Reshaping the interface of a minibinder against Hcp

The starting design was a 91-residue minibinder that laid its second strand alongside a strand of its target, the type VI secretion system needle protein Hcp from Bacteroidota. All structures and effects on binding were computed, not measured, and reflect how favorable each interface appeared in prediction.

Target sequence: MVLSAKLHIEGHQNEKEGIHLLSCDFRFFQETDQKGLPTSKVHGGLVDISFASVDDNEIIQWMISEDADKNGKISFSGDNNTKPFKTLEFKDARLISYRENFTDQSQMITYLSISIRTINISGVKYSNTWLGYK

Starting design: DLFVPFLSFEELERFFDGGYDDPDDYFFDYLRRELGDDFEDFFDRDFPYFAEGRFDADDGSFDYELRIHFDGGKYFYFRLRLRDRRRRRRQ

Here is the predicted structure of the unmutated complex.
């Protein structure tokens, strides 16, 4: 079995097939007060990803374009099962960092940091009904 | 505290064959069995959660943790750890 991850960005030419990732780190949380006092809730987080740079990718246009917020998803799969075993759906994601490095293996790598206000982690019910939000 | 051990790729394949769409569905079915008839009332509440994960293609690894806190410091804890054993150990 070979683990793989793909990035799909809505409206990009690679949306259907996705971009193969080399790495992905994510962290998300929702806060509440253990004493029962009202608190602000934060849904979302930060995603750091890397992938082999693509020639016809619209990622640079995302970083500098007037349409700075994107929807998309990241899917994680194994080769014995083509269905993803985990999916992160995101909305209103903002690209906050773009970097390219050339490795000593003659490979250019793109690194992105994405700030996400809203995320749906597959199979976890963060819906209005489950969270008690109307 | 609930402790869910490391899942193998074989176990992951079996739960897809059992009709689950992803590992979190398996985790919530496990909670439903543990909480019985109160599951829907329990999970209609607004509970704090943490979700974090890491994927690395060179290591052939995926690590995921979901924690749902309730009742003054108690929590349910789900962890998924996948390793691409044949590939990773040769790097």
């Amino acid at each position: 079995m070979v683990l793989s991850a793909k990035l799909h960005i809505e409206g990009h030419q690679n949306e259907k097939e996705g971009i193969h990732l080399l790495s992905c780190d994510f962290r998300f949380f929702q806060e509440t007060d253990q004493k029962g006092l009202p608190t602000s809730k934060v849904h979302g987080g930060l995603v750091d990803i890397s992938f082999a740079s693509v020639d016809d990718n619209e990622i640079i246009q995302w970083m500098i374009s007037e349409d700075a917020d994107k929807n998309g998803k990241i899917s994680f799969s194994g080769d014995n099962n083509t269905k993803p075993f985990k999916t992160l759906e995101f909305k209103d994601a903002r690209l906050i960092s773009y970097r390219e490095n050339f490795t000593d293996q003659s490979q250019m790598i793109t690194y992105l940091s994405i700030s996400i206000r809203t995320i749906n982690i597959s199979g976890v019910k963060y819906s209005n009904t489950w969270l008690g939000y109307k | 505290d609930l402790f869910v051990p490391f899942l193998s790729f074989e176990e992951l394949e079996r739960f897809f064959d059992g009709g689950y769409d992803d590992p979190d569905d398996y985790f919530f079915d496990y909670l439903r069995r543990e909480l019985g008839d109160d599951f829907e009332d329990f999970f209609d509440r607004d509970f704090p959660y943490f979700a974090e994960g890491r994927f690395d293609a060179d290591d052939g690894s995926f690590d995921y943790e979901l924690r749902i806190h309730f009742d003054g410091g108690k929590y349910f804890y789900f962890r998924l750890r996948l390793r691409d054993r044949r590939r990773r150990r040769r790097q």

Binder residues Y49, A51, G53, F55 and A57 formed backbone hydrogen bonds with target Q30, F28, F26, C24 and L22, respectively. The binder's F55 ring nestled among target L3, A5, L22 and F76. Binder L12, F16 and F62 gathered around target F85, and binder D24 formed a salt bridge with target K86. Each step altered the best design so far, called the template. Below, residues belong to the binder unless marked as the target's.

In the first step, the Y49F and D84I variant was predicted to bind the target far worse, and it was discarded. Y49 had lain against target Q30 and Y126 and hydrogen-bonded to target H43, while loop residue D84 touched target V2. The variant could not be placed reliably, and neither replacement could be singled out as the cause.

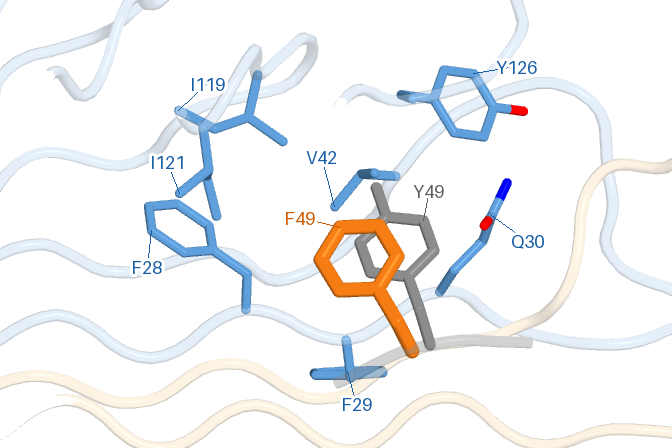
Y49F near target Q30 and Y126, with the old side chain gray, the new one orange and target residues blue. The close-ups each come from a single predicted structure, whose polar contacts are dashed; the description keeps to bonds found in a majority of the models.

The D44F and P48R variant was expected to show stronger binding, and it became the template. Position 44, in the third helix, made no lasting contact as either residue. In the second strand, proline had rested on target T32, whereas arginine only grazed target Q30. The contacts did not explain the gain.

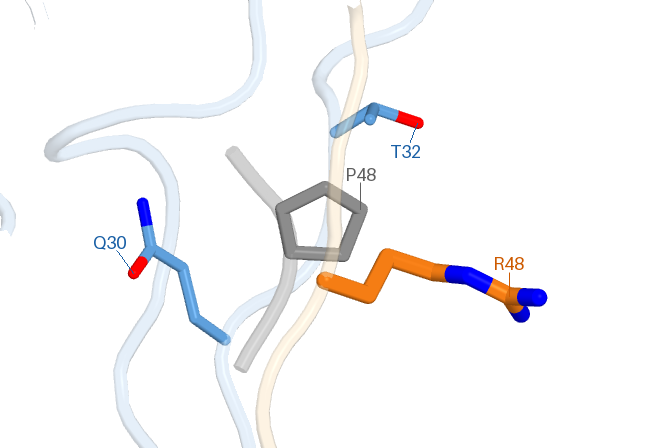
P48R beside target Q30 and T32.

When the binder took on F55M and R85E, the predicted result was a large loss of binding, so the template stood. F55 had been surrounded by target L3, A5, L22, F76 and their neighbors, while loop residue R85 only brushed target M1 and V2. No dependable complex emerged, perhaps because flexible methionine could not substitute for a broad, rigid ring.

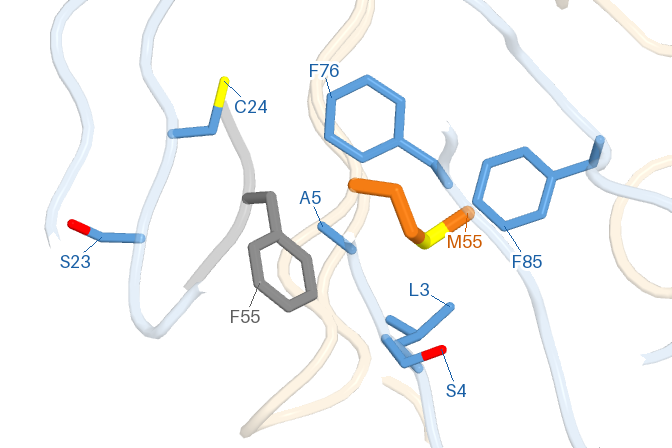
F55M, laid onto the template's pose, among target L3, A5, C24 and F76.

As a variant of the template, L12V with Y49V and A51L was modelled as about equally effective, and it was not retained. Valine 12, in the first helix, scarcely reached target F85, and valine 49 lost the tyrosine's contact with target F28. Leucine 51 added packing against target F26 and F28. Both strand positions kept their backbone bonds, and gains may have offset losses.

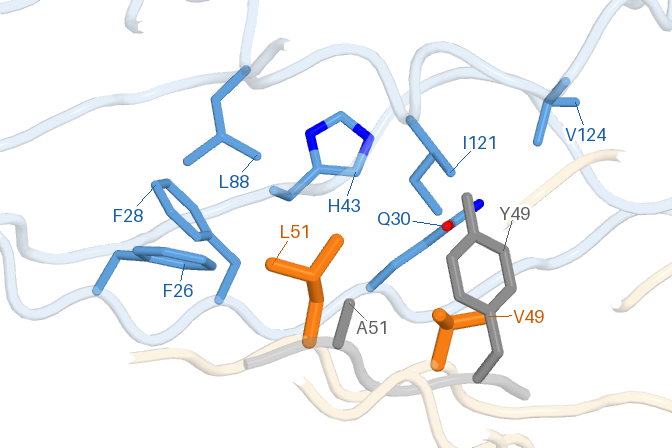
Y49V and A51L near target F26, F28 and Q30.

The replacements D24V, F50Y and E52R seemed, in prediction, to hurt binding severely and were dropped. D24, in the second helix, had paired with target K86; along the strand, F50 had covered target F29 and E52 had skimmed target R27. The missing salt bridge was a plausible cause, but the variant's placement was too uncertain to tell.

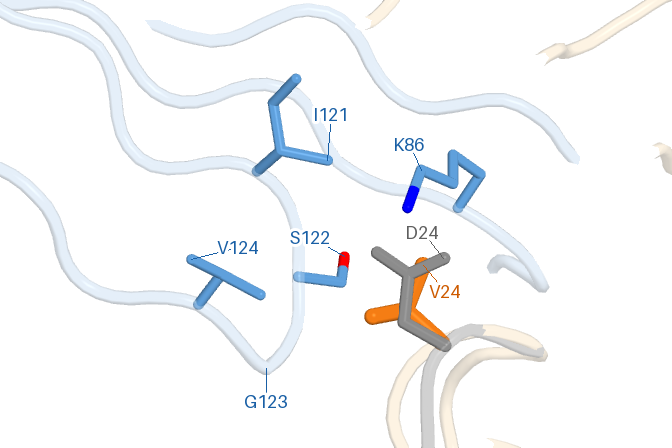
D24V near target K86, I121 and S122.

D24L, F28L and R48N left the design a much weaker predicted binder, and the template was kept. Binder F28 had held no stable contact and R48 only a marginal one with target Q30. The variant had no trustworthy structure, but suspicion again fell on exchanging the D24 carboxylate for a hydrocarbon unable to pair with target K86.

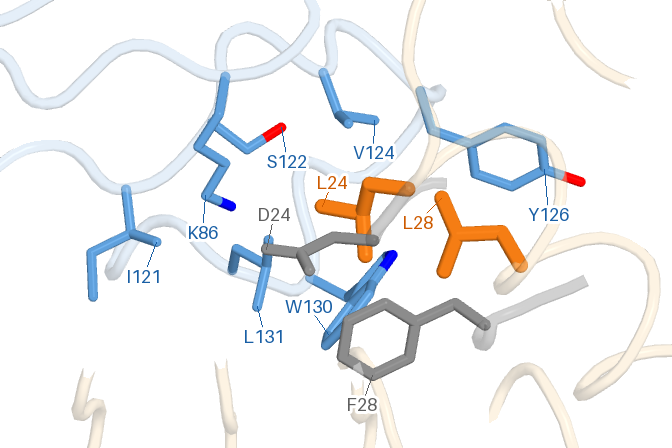
D24L and F28L near target K86, I121 and V124.

The P23V and Y49I variant was predicted to bind the target better, and it was carried forward. Proline 23, in the second helix, had hardly met target F85; valine formed a backbone hydrogen bond with it and packed against target F85 and K86. Unlike proline, valine has an amide hydrogen to donate, which may explain the new bond. Isoleucine 49 kept the backbone bond to target Q30 but lost contact with target F28. The two contributions were not separated.

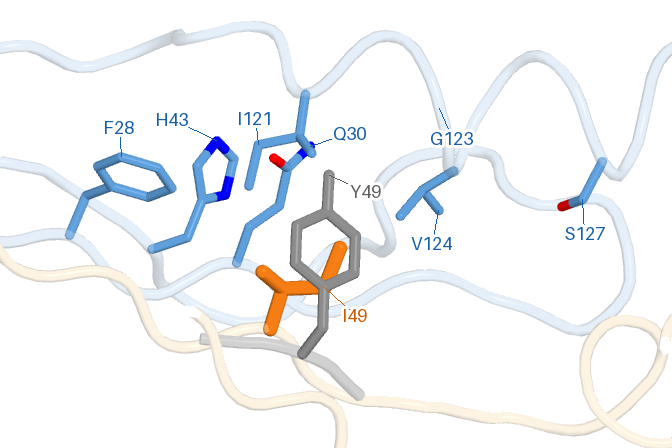
Y49I near target F28, Q30 and H43.

The D25N and Y64W variant was expected to bind more weakly than the template and was set aside. In the second helix, binder D25 had hydrogen-bonded to target S122, which asparagine only brushed. In the third strand, tryptophan kept the tyrosine's contacts with target F26 and K86 and added target F28. The lost bond or the extra bulk may have outweighed that addition.

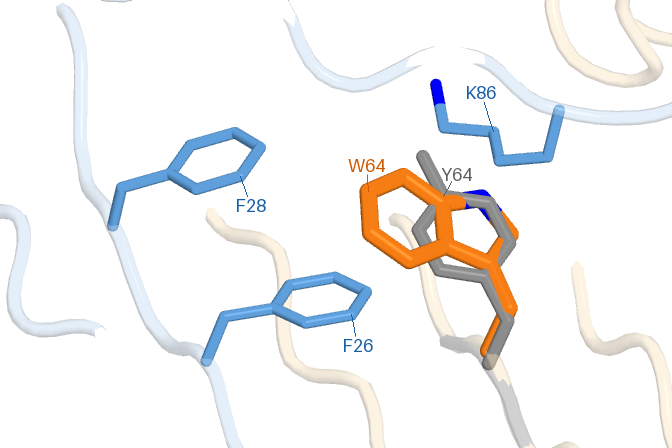
Y64W beside target F26, F28 and K86.

With F39W, F47R and G53W, the computed result was a loss of binding, and none was kept. Position 39, in the third helix, stayed without a settled contact. Arginine 47 preserved backbone pairing with target T32 but lost a further hydrogen bond to it. Tryptophan 53 reached target F26 and K86, while D22 lost its salt bridge to that lysine, suggesting that the large ring disturbed its surroundings.

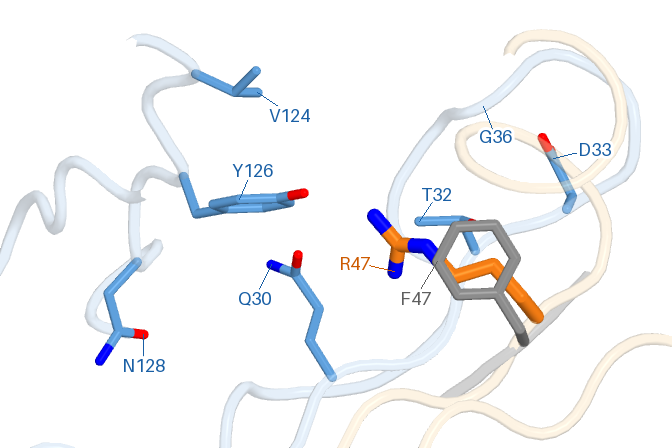
F47R near target Q30, T32 and Y126.

As a variant of the template, F16L with A57D was a far weaker binder in prediction and was rejected. F16, in the first helix, had leaned on target N81, K83 and F85, and loop residue A57 on target L22. No reliable arrangement was found. Removing the ring or placing a charge against leucine could each have been costly.

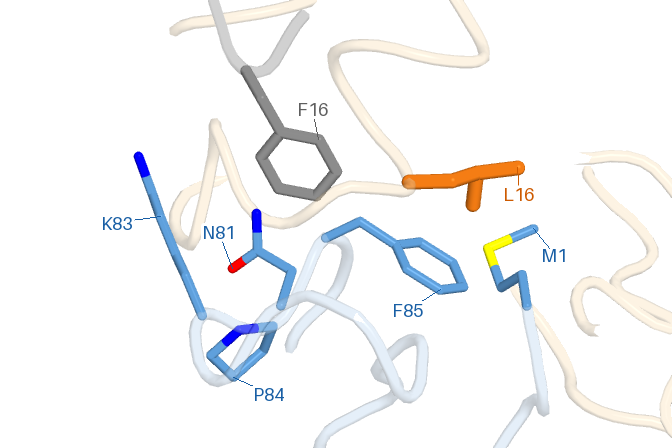
F16L, laid onto the template's pose, near target N81, K83 and F85.

D46E, F55D and R85G appeared to damage modelled binding greatly and went no further. Loop residue D46 had hydrogen-bonded to the backbone of target Q34, and R85 had grazed target M1. The binder found no convincing position, plausibly because aspartate at 55 was too small and polar for the largely hydrophobic site around target L3 and F76.

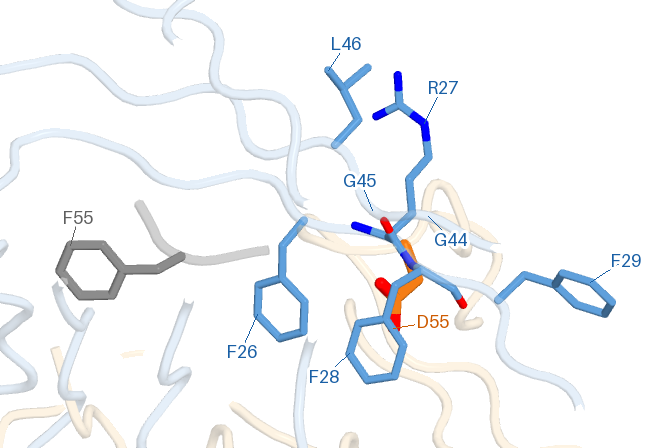
F55D, laid onto the template's pose, with target F26, R27, F28 and F29.

P5L, F9N and E52R left the design a stronger predicted binder, and it became the template. Position 5, in the first strand, still had no steady partner, and asparagine 9, in the first helix, loosened a contact with target M1. Arginine 52 lay against target R27, which glutamate had only skimmed, while R54 lost its salt bridge to target D25. Arginines can stack despite their like charges, but these contacts gave no clear reason for the gain.

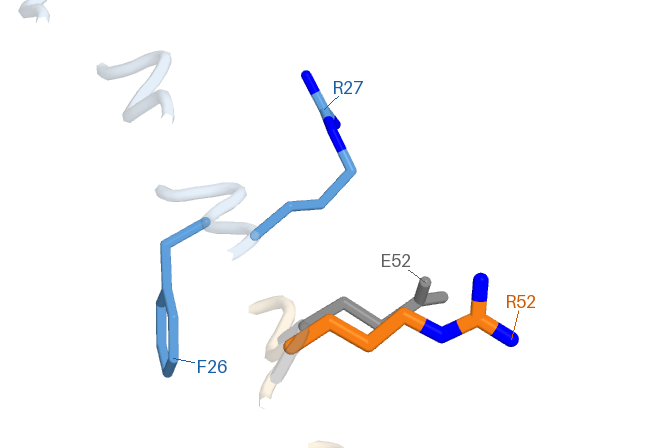
E52R beside target F26 and R27.

The F62N and R83L variant was predicted to bind far worse and was abandoned. F62, in the third strand, had packed against target F76, F85 and K86, whereas R83, in the fourth, had only glanced off target M1 and L3. The complex became uncertain, and losing the aromatic ring seemed the likelier cause.

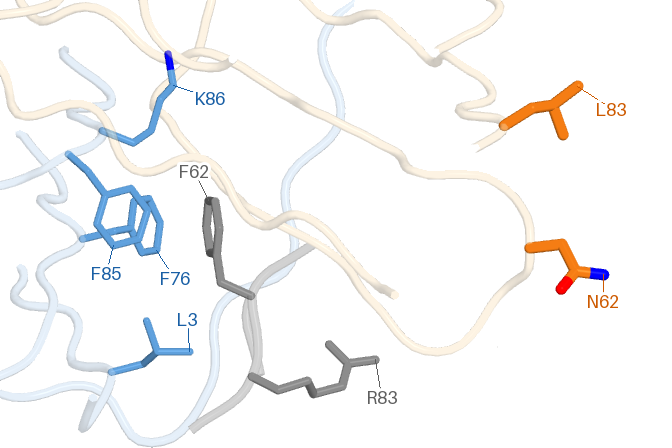
F62N and R83L, laid onto the template's pose, near target L3, F76, F85 and K86.

The A51S and L66K variant was expected to bind on par with the template, which stayed in place. Serine kept the bond to target F28, as suited an interaction made through the backbone. Position 66, in the third strand, had no persistent contact before or after.

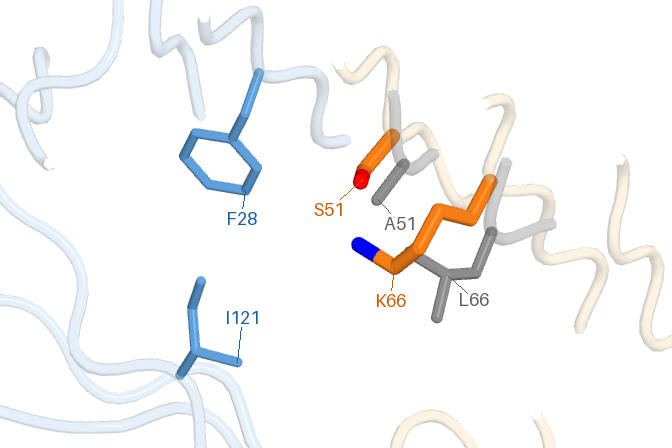
A51S and L66K near target F28 and I121.

When the binder acquired F55Q and Y64D, the predicted result was a steep loss of binding, and both were discarded. One ring had occupied the site around target L3 and F76, and the other had rested on target F26 and K86. No credible placement remained, presumably because polar side chains could not reproduce that packing.

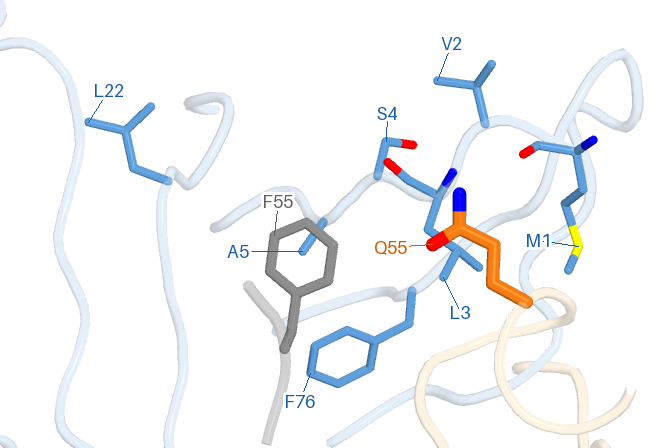
F55Q, laid onto the template's pose, near target L3, A5, L22 and F76.

As a variant of the template, D22S with G53M and D56Q was computed to be a weaker binder and was not adopted. Serine at loop position 22 gave up a salt bridge to target K86 and a hydrogen bond to the backbone of target T87. Methionine 53 gained contacts with target F26, F76 and K86, but F62 and Y64 lost some of theirs, which suggested crowding. Position 56 stayed peripheral.

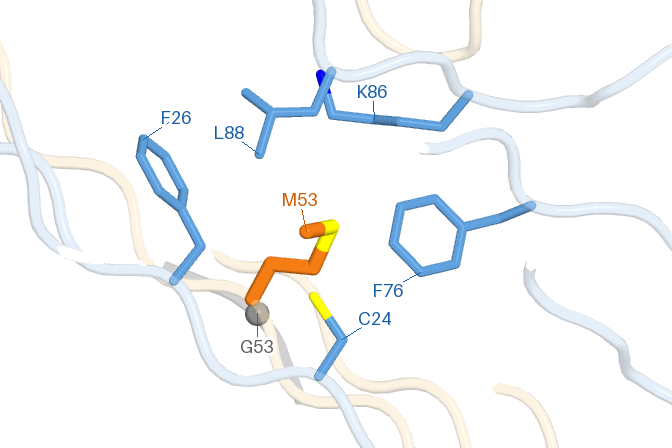
G53M among target F26, F76 and K86.

F15A, F50D and A51M seemed to help predicted binding and were retained. Alanine 15, in the first helix, gave up a contact with target F85, and aspartate 50 still lay against target F29. Methionine 51 kept its backbone bond and extended to target F26, L88, I119 and I121. Filling this hydrophobic patch, more of which it reached than leucine had, was a reasonable explanation, although A51M was never tested alone.

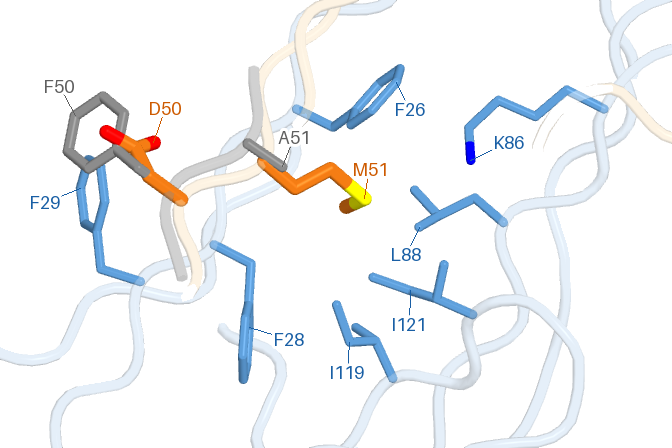
A51M and F50D near target F26, F29, L88, I119 and I121.

This variant was the best overall, with far better predicted binding than the start and a confidently modelled interface. It carried P5L, F9N, F15A, P23V, D44F, P48R, Y49I, F50D, A51M and E52R.

Final design: DLFVLFLSNEELERAFDGGYDDVDDYFFDYLRRELGDDFEDFFFRDFRIDMRGRFDADDGSFDYELRIHFDGGKYFYFRLRLRDRRRRRRQ

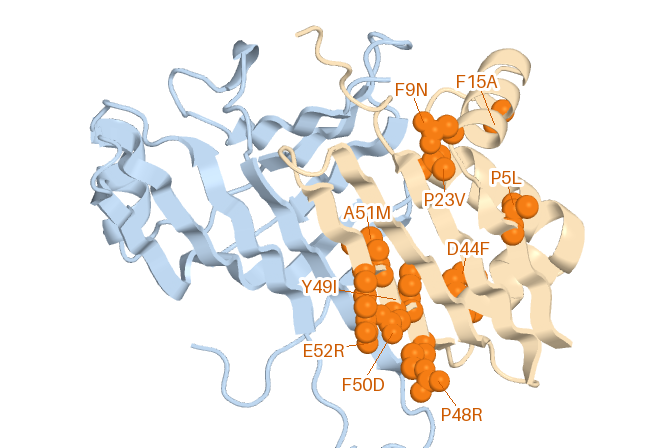
The final complex, with the target pale blue, the binder pale orange and side chains that differ from the start as orange spheres.

Because replacements always came in groups, the preferences of single positions remained inferences. The predictions favored a binder whose residues 47 to 57 paired by backbone hydrogen bonds with the target from T32 to L22, supported by a backbone bond from V23 to target F85. They favored phenylalanine at 55, aromatic rings at 16, 62 and 64, a long hydrophobic side chain at 51, and aspartates at 24 and 25 facing target K86 and S122. Positions 49 and 50 did not need their rings. The changes to avoid were bulk in place of G53, hydrophobic residues in place of D24, and smaller or polar substitutes for the rings at 16, 55, 62 and 64.